# Fitting a minibinder to ErpA

A tyrosine stands out on a helix of ErpA, the iron-sulfur cluster insertion protein, offering a ring to lean on and a hydroxyl for hydrogen bonds. A 67-residue minibinder is modelled against the surrounding surface. All structures and binding changes here are computed predictions, not measurements.

Target sequence: MSVLITEKAASEVKRIMEDQKLGEGAFLRVGVTGGGCSGFSYALGFDKGENYDAQADAKHEFHGVPVVVDKKSALYLDGTTVDFYEGIDKRGFTFENPNAVKSCGCGSSFQA

Starting binder: DRERRRRLRFFRAARRFARRNPRYFSAQERRQIDYLAENFELFADDGGGATNMLMRHLRRALARMAQ

That tyrosine is ErpA's Tyr76, and its neighbours include Lys71, Lys72, Leu75 and Asp78. The binder meets them with its second and third helices and the connecting loop. Every edit is to the binder, and each mutant is made from the running best, initially the starting design.

## The second helix and its neighbours

Q: Would the mutant with aspartate in place of Leu42 bind better or worse than the running best?

A: Far worse, by prediction. Leu42 rests against ErpA's Lys71, and with aspartate no reliable bound arrangement emerges. An acid beside a lysine looks attractive, but leucine probably suits the lysine's hydrocarbon stem.

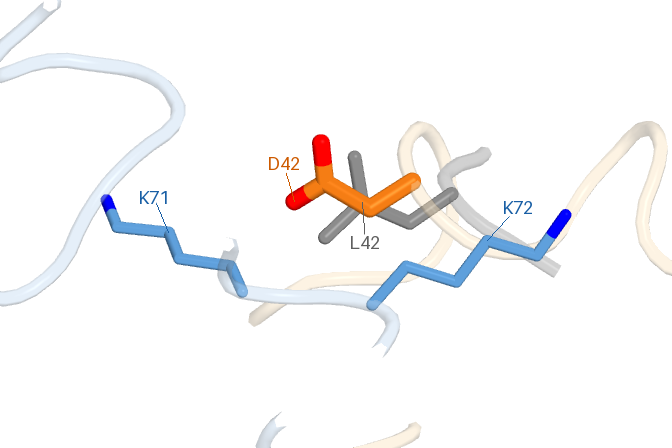
Aspartate (new side chain, orange) in place of Leu42 (old side chain, gray), with ErpA's Lys71 and Lys72 in blue. Only one of the repeated predictions is pictured each time, with dashes for its possible hydrogen bonds; the text goes by what most predictions agree on, which may be fewer bonds.

Q: How do tyrosine in place of Leu42, arginine in place of Phe43 and serine in place of Asn52 affect the bound state?

A: It is predicted to be greatly destabilised. Leu42 meets ErpA's Lys71, Phe43 lies against its Lys72, Leu75 and Tyr76, and Asn52 grazes its Ala112. The mutant cannot be placed with confidence. Arginine near a lysine may be unwelcome, but no single edit can be blamed.

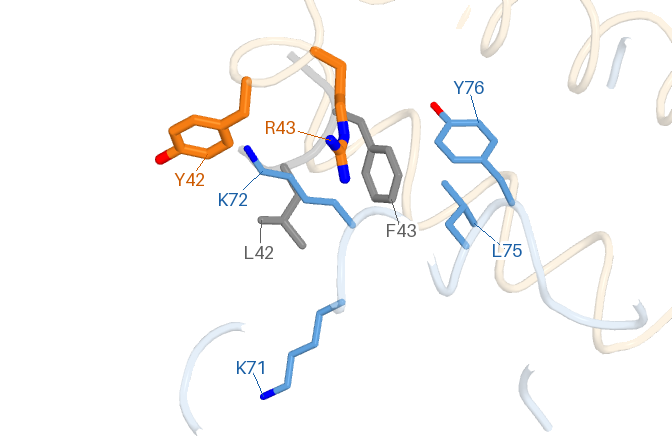
Arginine in place of Phe43 and tyrosine in place of Leu42, with ErpA's Lys71, Lys72, Leu75 and Tyr76.

Q: With tyrosine in place of Arg31, isoleucine in place of Gln32 and glutamate in place of Asp46, is binding stronger or weaker?

A: Much weaker in the model, which finds no convincing fit. Beforehand, Arg31 touches ErpA's Met1 and forms a salt bridge with its Asp78, Gln32 hydrogen-bonds to its Asp78 and Asn99, and Asp46 bonds to its Tyr76. Disturbing this polar network plausibly explains the loss, though the edits are not separated.

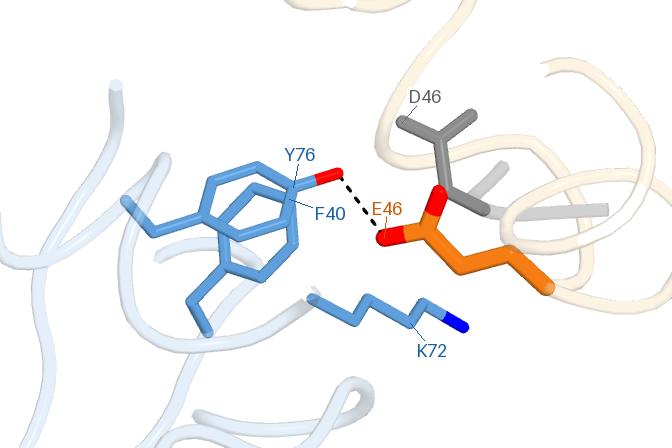
Glutamate in place of Asp46, with ErpA's Phe40, Lys72 and Tyr76.

## Around the connecting loop

Q: Does tyrosine in place of Asp46 make the binder stickier?

A: No, it is predicted to be less sticky. The loop's aspartate hydrogen-bonds to ErpA's Tyr76, whereas the mutant's position on the target is uncertain. A bulky, neutral ring may be a poor substitute for a carboxylate here.

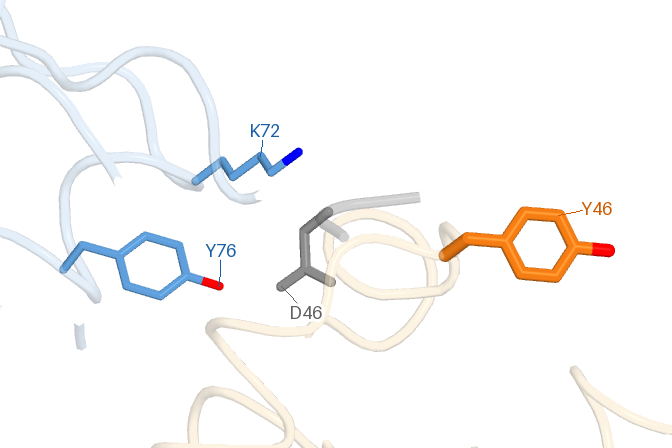
Tyrosine in place of Asp46, laid onto the earlier design's pose, with ErpA's Lys72 and Tyr76.

Q: What does glutamate in place of Asp46, alone, do to binding strength?

A: Predicted binding strength increases. Glutamate keeps the hydrogen bond to ErpA's Tyr76 and adds packing and a salt bridge with its Lys72. The extra methylene probably makes both partners easier to reach. This mutant becomes the running best, and it suggests that the earlier triple mutant suffered from its edits to Arg31, Gln32 or both.

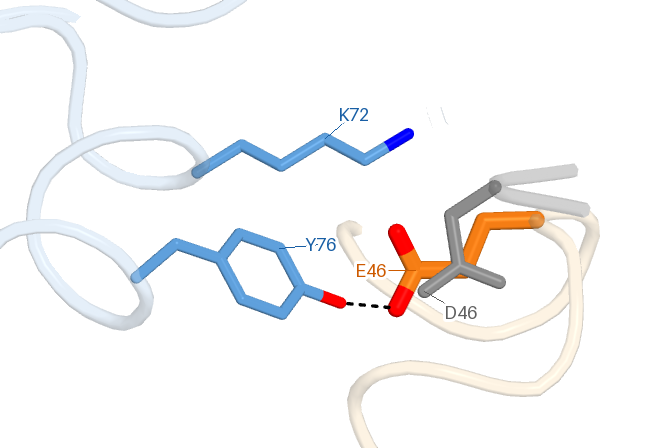
Glutamate in place of Asp46, with ErpA's Lys72 and Tyr76.

Q: Is the mutant with valine in place of Phe43, aspartate in place of Glu46 and glutamine in place of Met53 a stronger binder than the running best?

A: No, it is computed to be far weaker, with no dependable docking. The edits shrink Phe43, undo the glutamate gain and put a polar amide where Met53, on the third helix, nestles against ErpA's Leu75, Tyr76 and Asn99. Reduced nonpolar contact probably contributes, but each edit's share is unknown.

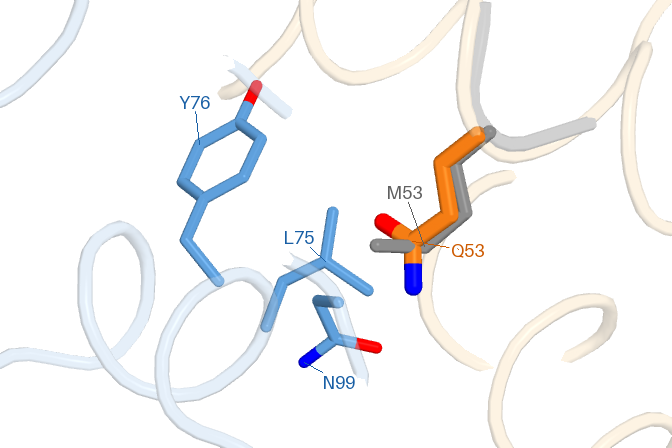
Glutamine in place of Met53, laid onto the earlier design's pose, with ErpA's Leu75, Tyr76 and Asn99.

## Beside ErpA's Lys71

Q: Would glutamine in place of Tyr35 give better or worse binding than the running best?

A: Far worse, the model predicts. Tyr35, on the second helix, presses against ErpA's Met1 and Leu75 and hydrogen-bonds to the backbone of its Lys71. The mutant has no well-defined placement. Glutamine can form hydrogen bonds too, but presumably lacks the ring's reach and surface.

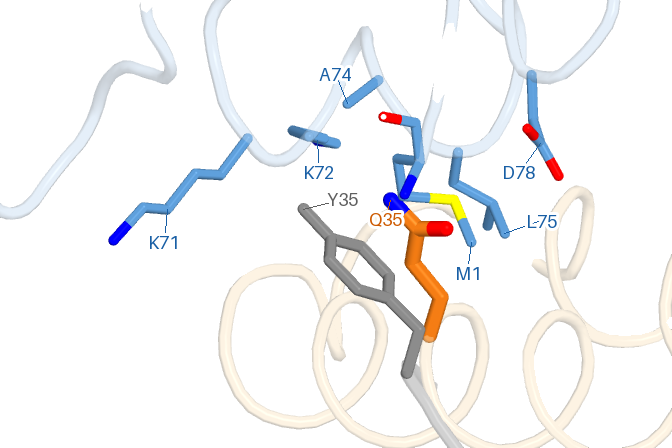
Glutamine in place of Tyr35, laid onto the earlier design's pose, with ErpA residues including Met1, Lys71 and Leu75.

Q: How would you characterise the impact of glutamine in place of Leu42 on the bound state?

A: The modelled bound state is destabilised. Leucine's contact with ErpA's Lys71 gives way to an uncertain arrangement. Glutamine costs less than aspartate does, but both results suggest a preference for a nonpolar side chain.

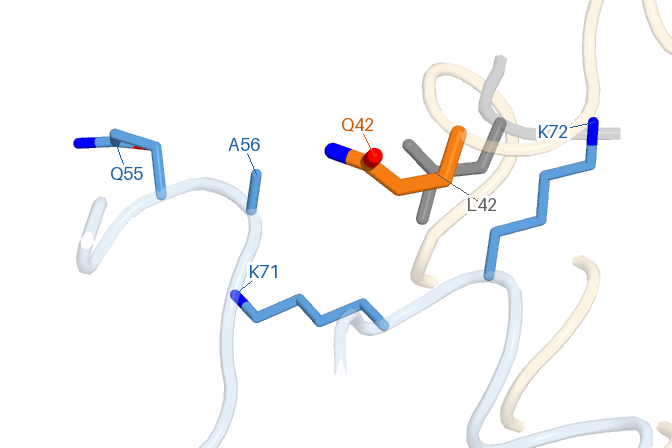
Glutamine in place of Leu42, with ErpA's Gln55, Ala56, Lys71 and Lys72.

## The first helix and the interface rim

Q: Which word fits binding with lysine in place of Arg7: stronger or weaker?

A: Stronger, by prediction. Neither side chain makes lasting contact with ErpA from this first-helix position, so the contacts do not explain the gain. Lys7 joins Glu46 in the running best.

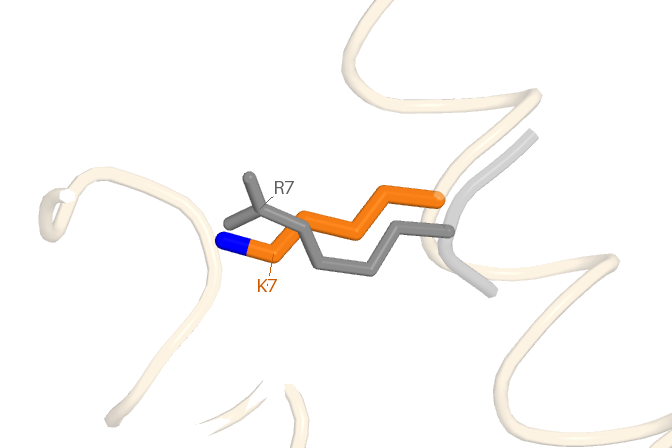
Lysine in place of Arg7, with no ErpA residue close enough to draw.

Q: Do tyrosine in place of Phe11, alanine in place of Leu36 and proline in place of Gly47 make the binder stickier?

A: Yes, it is predicted to be stickier. Binder positions 11 and 47 have no consistent target contact before or after, and Ala36 only brushes ErpA's Leu75, which leucine sat against. Elsewhere, the binder's Ala50 settles onto ErpA's Tyr76, while Gln32 loses a contact with ErpA's Met1. Proline might stiffen the loop, but no edit can be singled out. All three enter the running best.

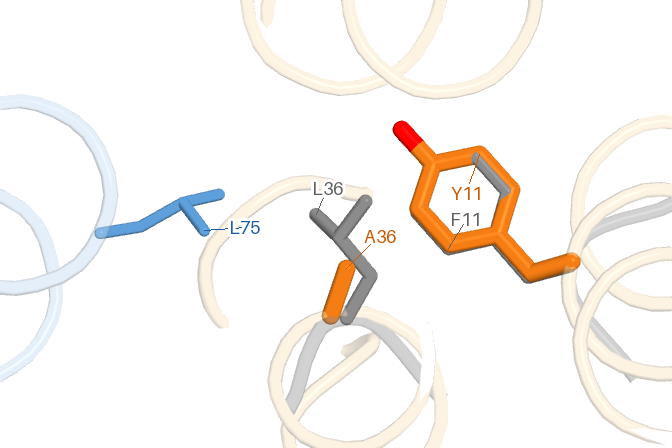
Alanine in place of Leu36 and tyrosine in place of Phe11, with ErpA's Leu75.

## Hydrogen bonds across the binding face

Q: What do tyrosine in place of Gln32, glycine in place of Glu46 and proline in place of Arg56 do to binding strength?

A: Computed binding strength decreases sharply, and no trustworthy complex appears. The edits remove Gln32's amide, which bonds to ErpA's Asp78 and Asn99, and Glu46's acid, which holds its Lys72 and Tyr76. Also gone is Arg56, which lies on ErpA's Val101 and bonds to the backbone of its Ala112. Any of these losses could matter, and proline may distort the third helix.

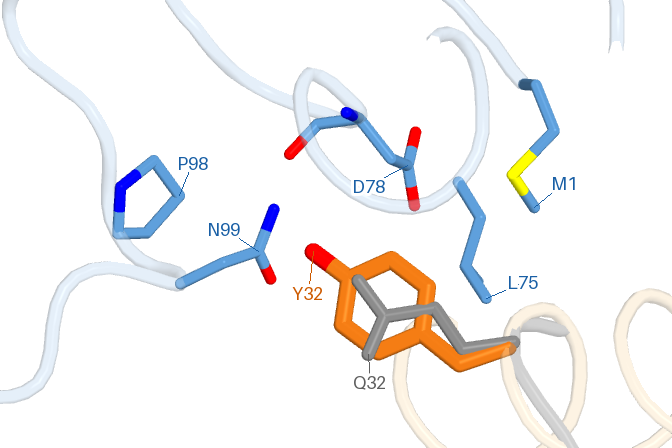
Tyrosine in place of Gln32, laid onto the earlier design's pose, with ErpA residues including Leu75, Asp78 and Asn99.

Q: Is the mutant with arginine in place of Tyr35 a stronger binder than the running best?

A: No, it is expected to be far weaker, and its docking is unresolved. Arginine offers length and hydrogen-bond donors, yet like glutamine it lacks an aromatic ring. ErpA's greasy Met1 and Leu75 seem to favour that ring.

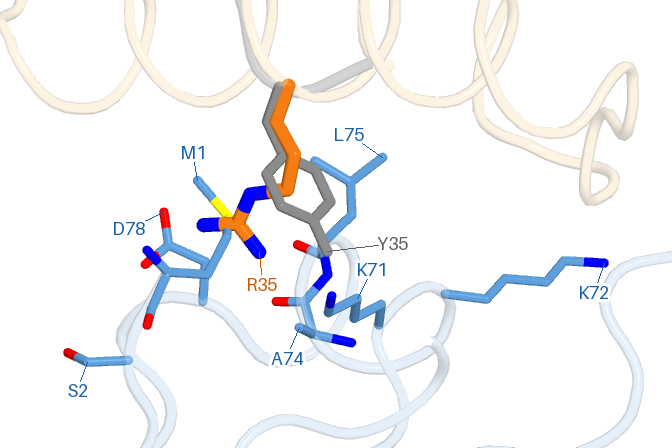
Arginine in place of Tyr35, laid onto the earlier design's pose, with ErpA residues including Met1, Lys71 and Leu75.

Q: Would leucine in place of Arg6, aspartate in place of Glu46 and glutamine in place of Arg56 give better or worse binding?

A: Far worse, by prediction. Binder position 6 has no regular contact either way. Asp46 retains the salt bridge to ErpA's Lys72 and the hydrogen bond to its Tyr76, but no longer packs against that tyrosine. Gln56 loses arginine's hold on ErpA's Val101 and Ala112. Both losses may contribute, and the salt bridge alone appears insufficient.

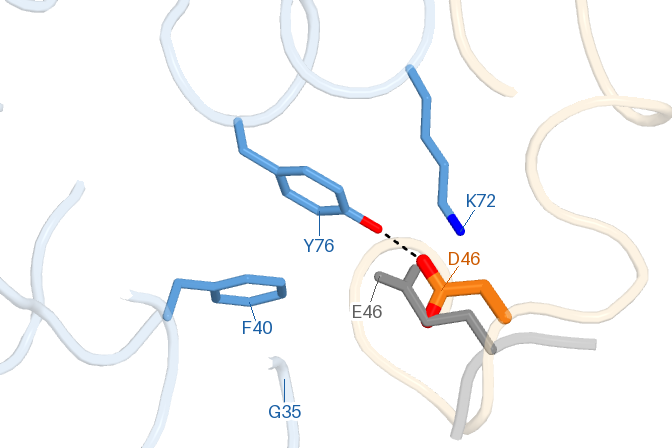
Aspartate in place of Glu46, with ErpA's Gly35, Phe40, Lys72 and Tyr76.

Q: How does glycine in place of Glu46, alone, affect the bound state?

A: It is predicted to be destabilised. Glycine merely skims ErpA's Lys72, giving up the salt bridge and the hydrogen bond to its Tyr76. The binder's Met53 also slips off that tyrosine. A new contact between the binder's Pro47 and ErpA's Gly35 apparently cannot compensate.

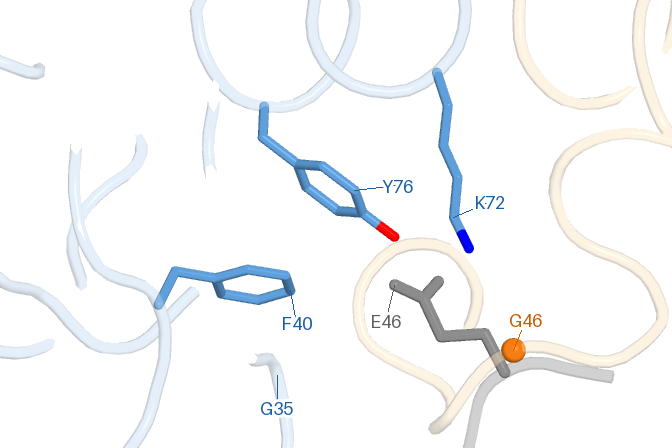
Glycine in place of Glu46, with ErpA's Gly35, Phe40, Lys72 and Tyr76.

## Phenylalanines on the binder's helices

Q: With alanine in place of Phe10, is binding stronger or weaker?

A: Neither; predicted binding is about equal. Neither residue steadily engages ErpA from the first helix, consistent with the ring being dispensable. The running best keeps Phe10.

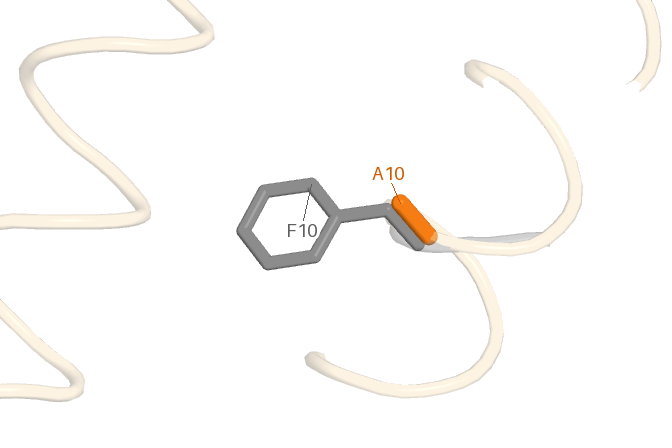
Alanine in place of Phe10, with no ErpA residue close enough to draw.

Q: Does alanine in place of Phe43 make the binder stickier?

A: No, it is far less sticky in the model. Phe43 spans ErpA's Lys72, Leu75 and Tyr76, and without it no credible binding arrangement is found. A methyl group probably cannot cover this patch, which fits the poor predictions for the mutants carrying valine or arginine here.

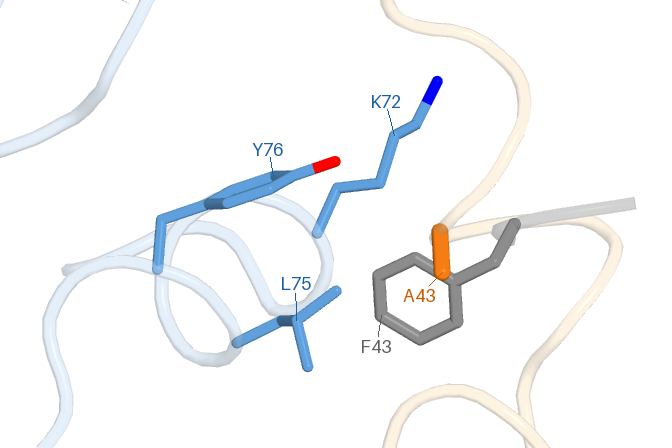
Alanine in place of Phe43, with ErpA's Lys72, Leu75 and Tyr76.

## The whole interface

The overall best carries lysine in place of Arg7, tyrosine in place of Phe11, alanine in place of Leu36, glutamate in place of Asp46 and proline in place of Gly47. It is predicted to bind far better than the start, with a confidently modelled interface.

Final binder: DRERRRKLRFYRAARRFARRNPRYFSAQERRQIDYAAENFELFADEPGGATNMLMRHLRRALARMAQ

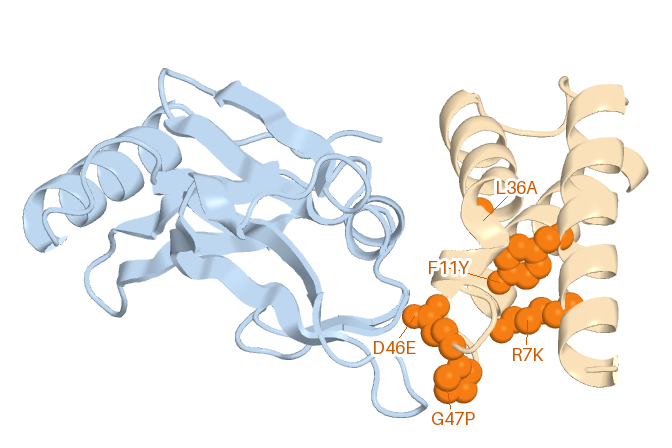
The final complex, with ErpA pale blue, the binder pale orange and side chains that differ from the start as orange spheres.

The predictions favour a largely nonpolar cover over ErpA's Leu75, Tyr76 and neighbouring lysine stems. The binder supplies it with aromatic rings at Tyr35 and Phe43, flanked by Leu42 and Met53. In the loop, glutamate is the preferred residue tried at position 46, engaging ErpA's Lys72 and Tyr76, while the binder's Ala50 adds a backbone hydrogen bond to that tyrosine.

Around this centre, the binder's Gln28, Arg31 and Gln32 give ErpA's Asp78 polar partners, and Arg56 reaches ErpA's Val101 and Ala112. The case for these and for Met53 is less direct, since none is edited alone. The predictions argue against polar replacements for Leu42, removing the rings of Tyr35 or Phe43, and shortening or removing the acid at position 46.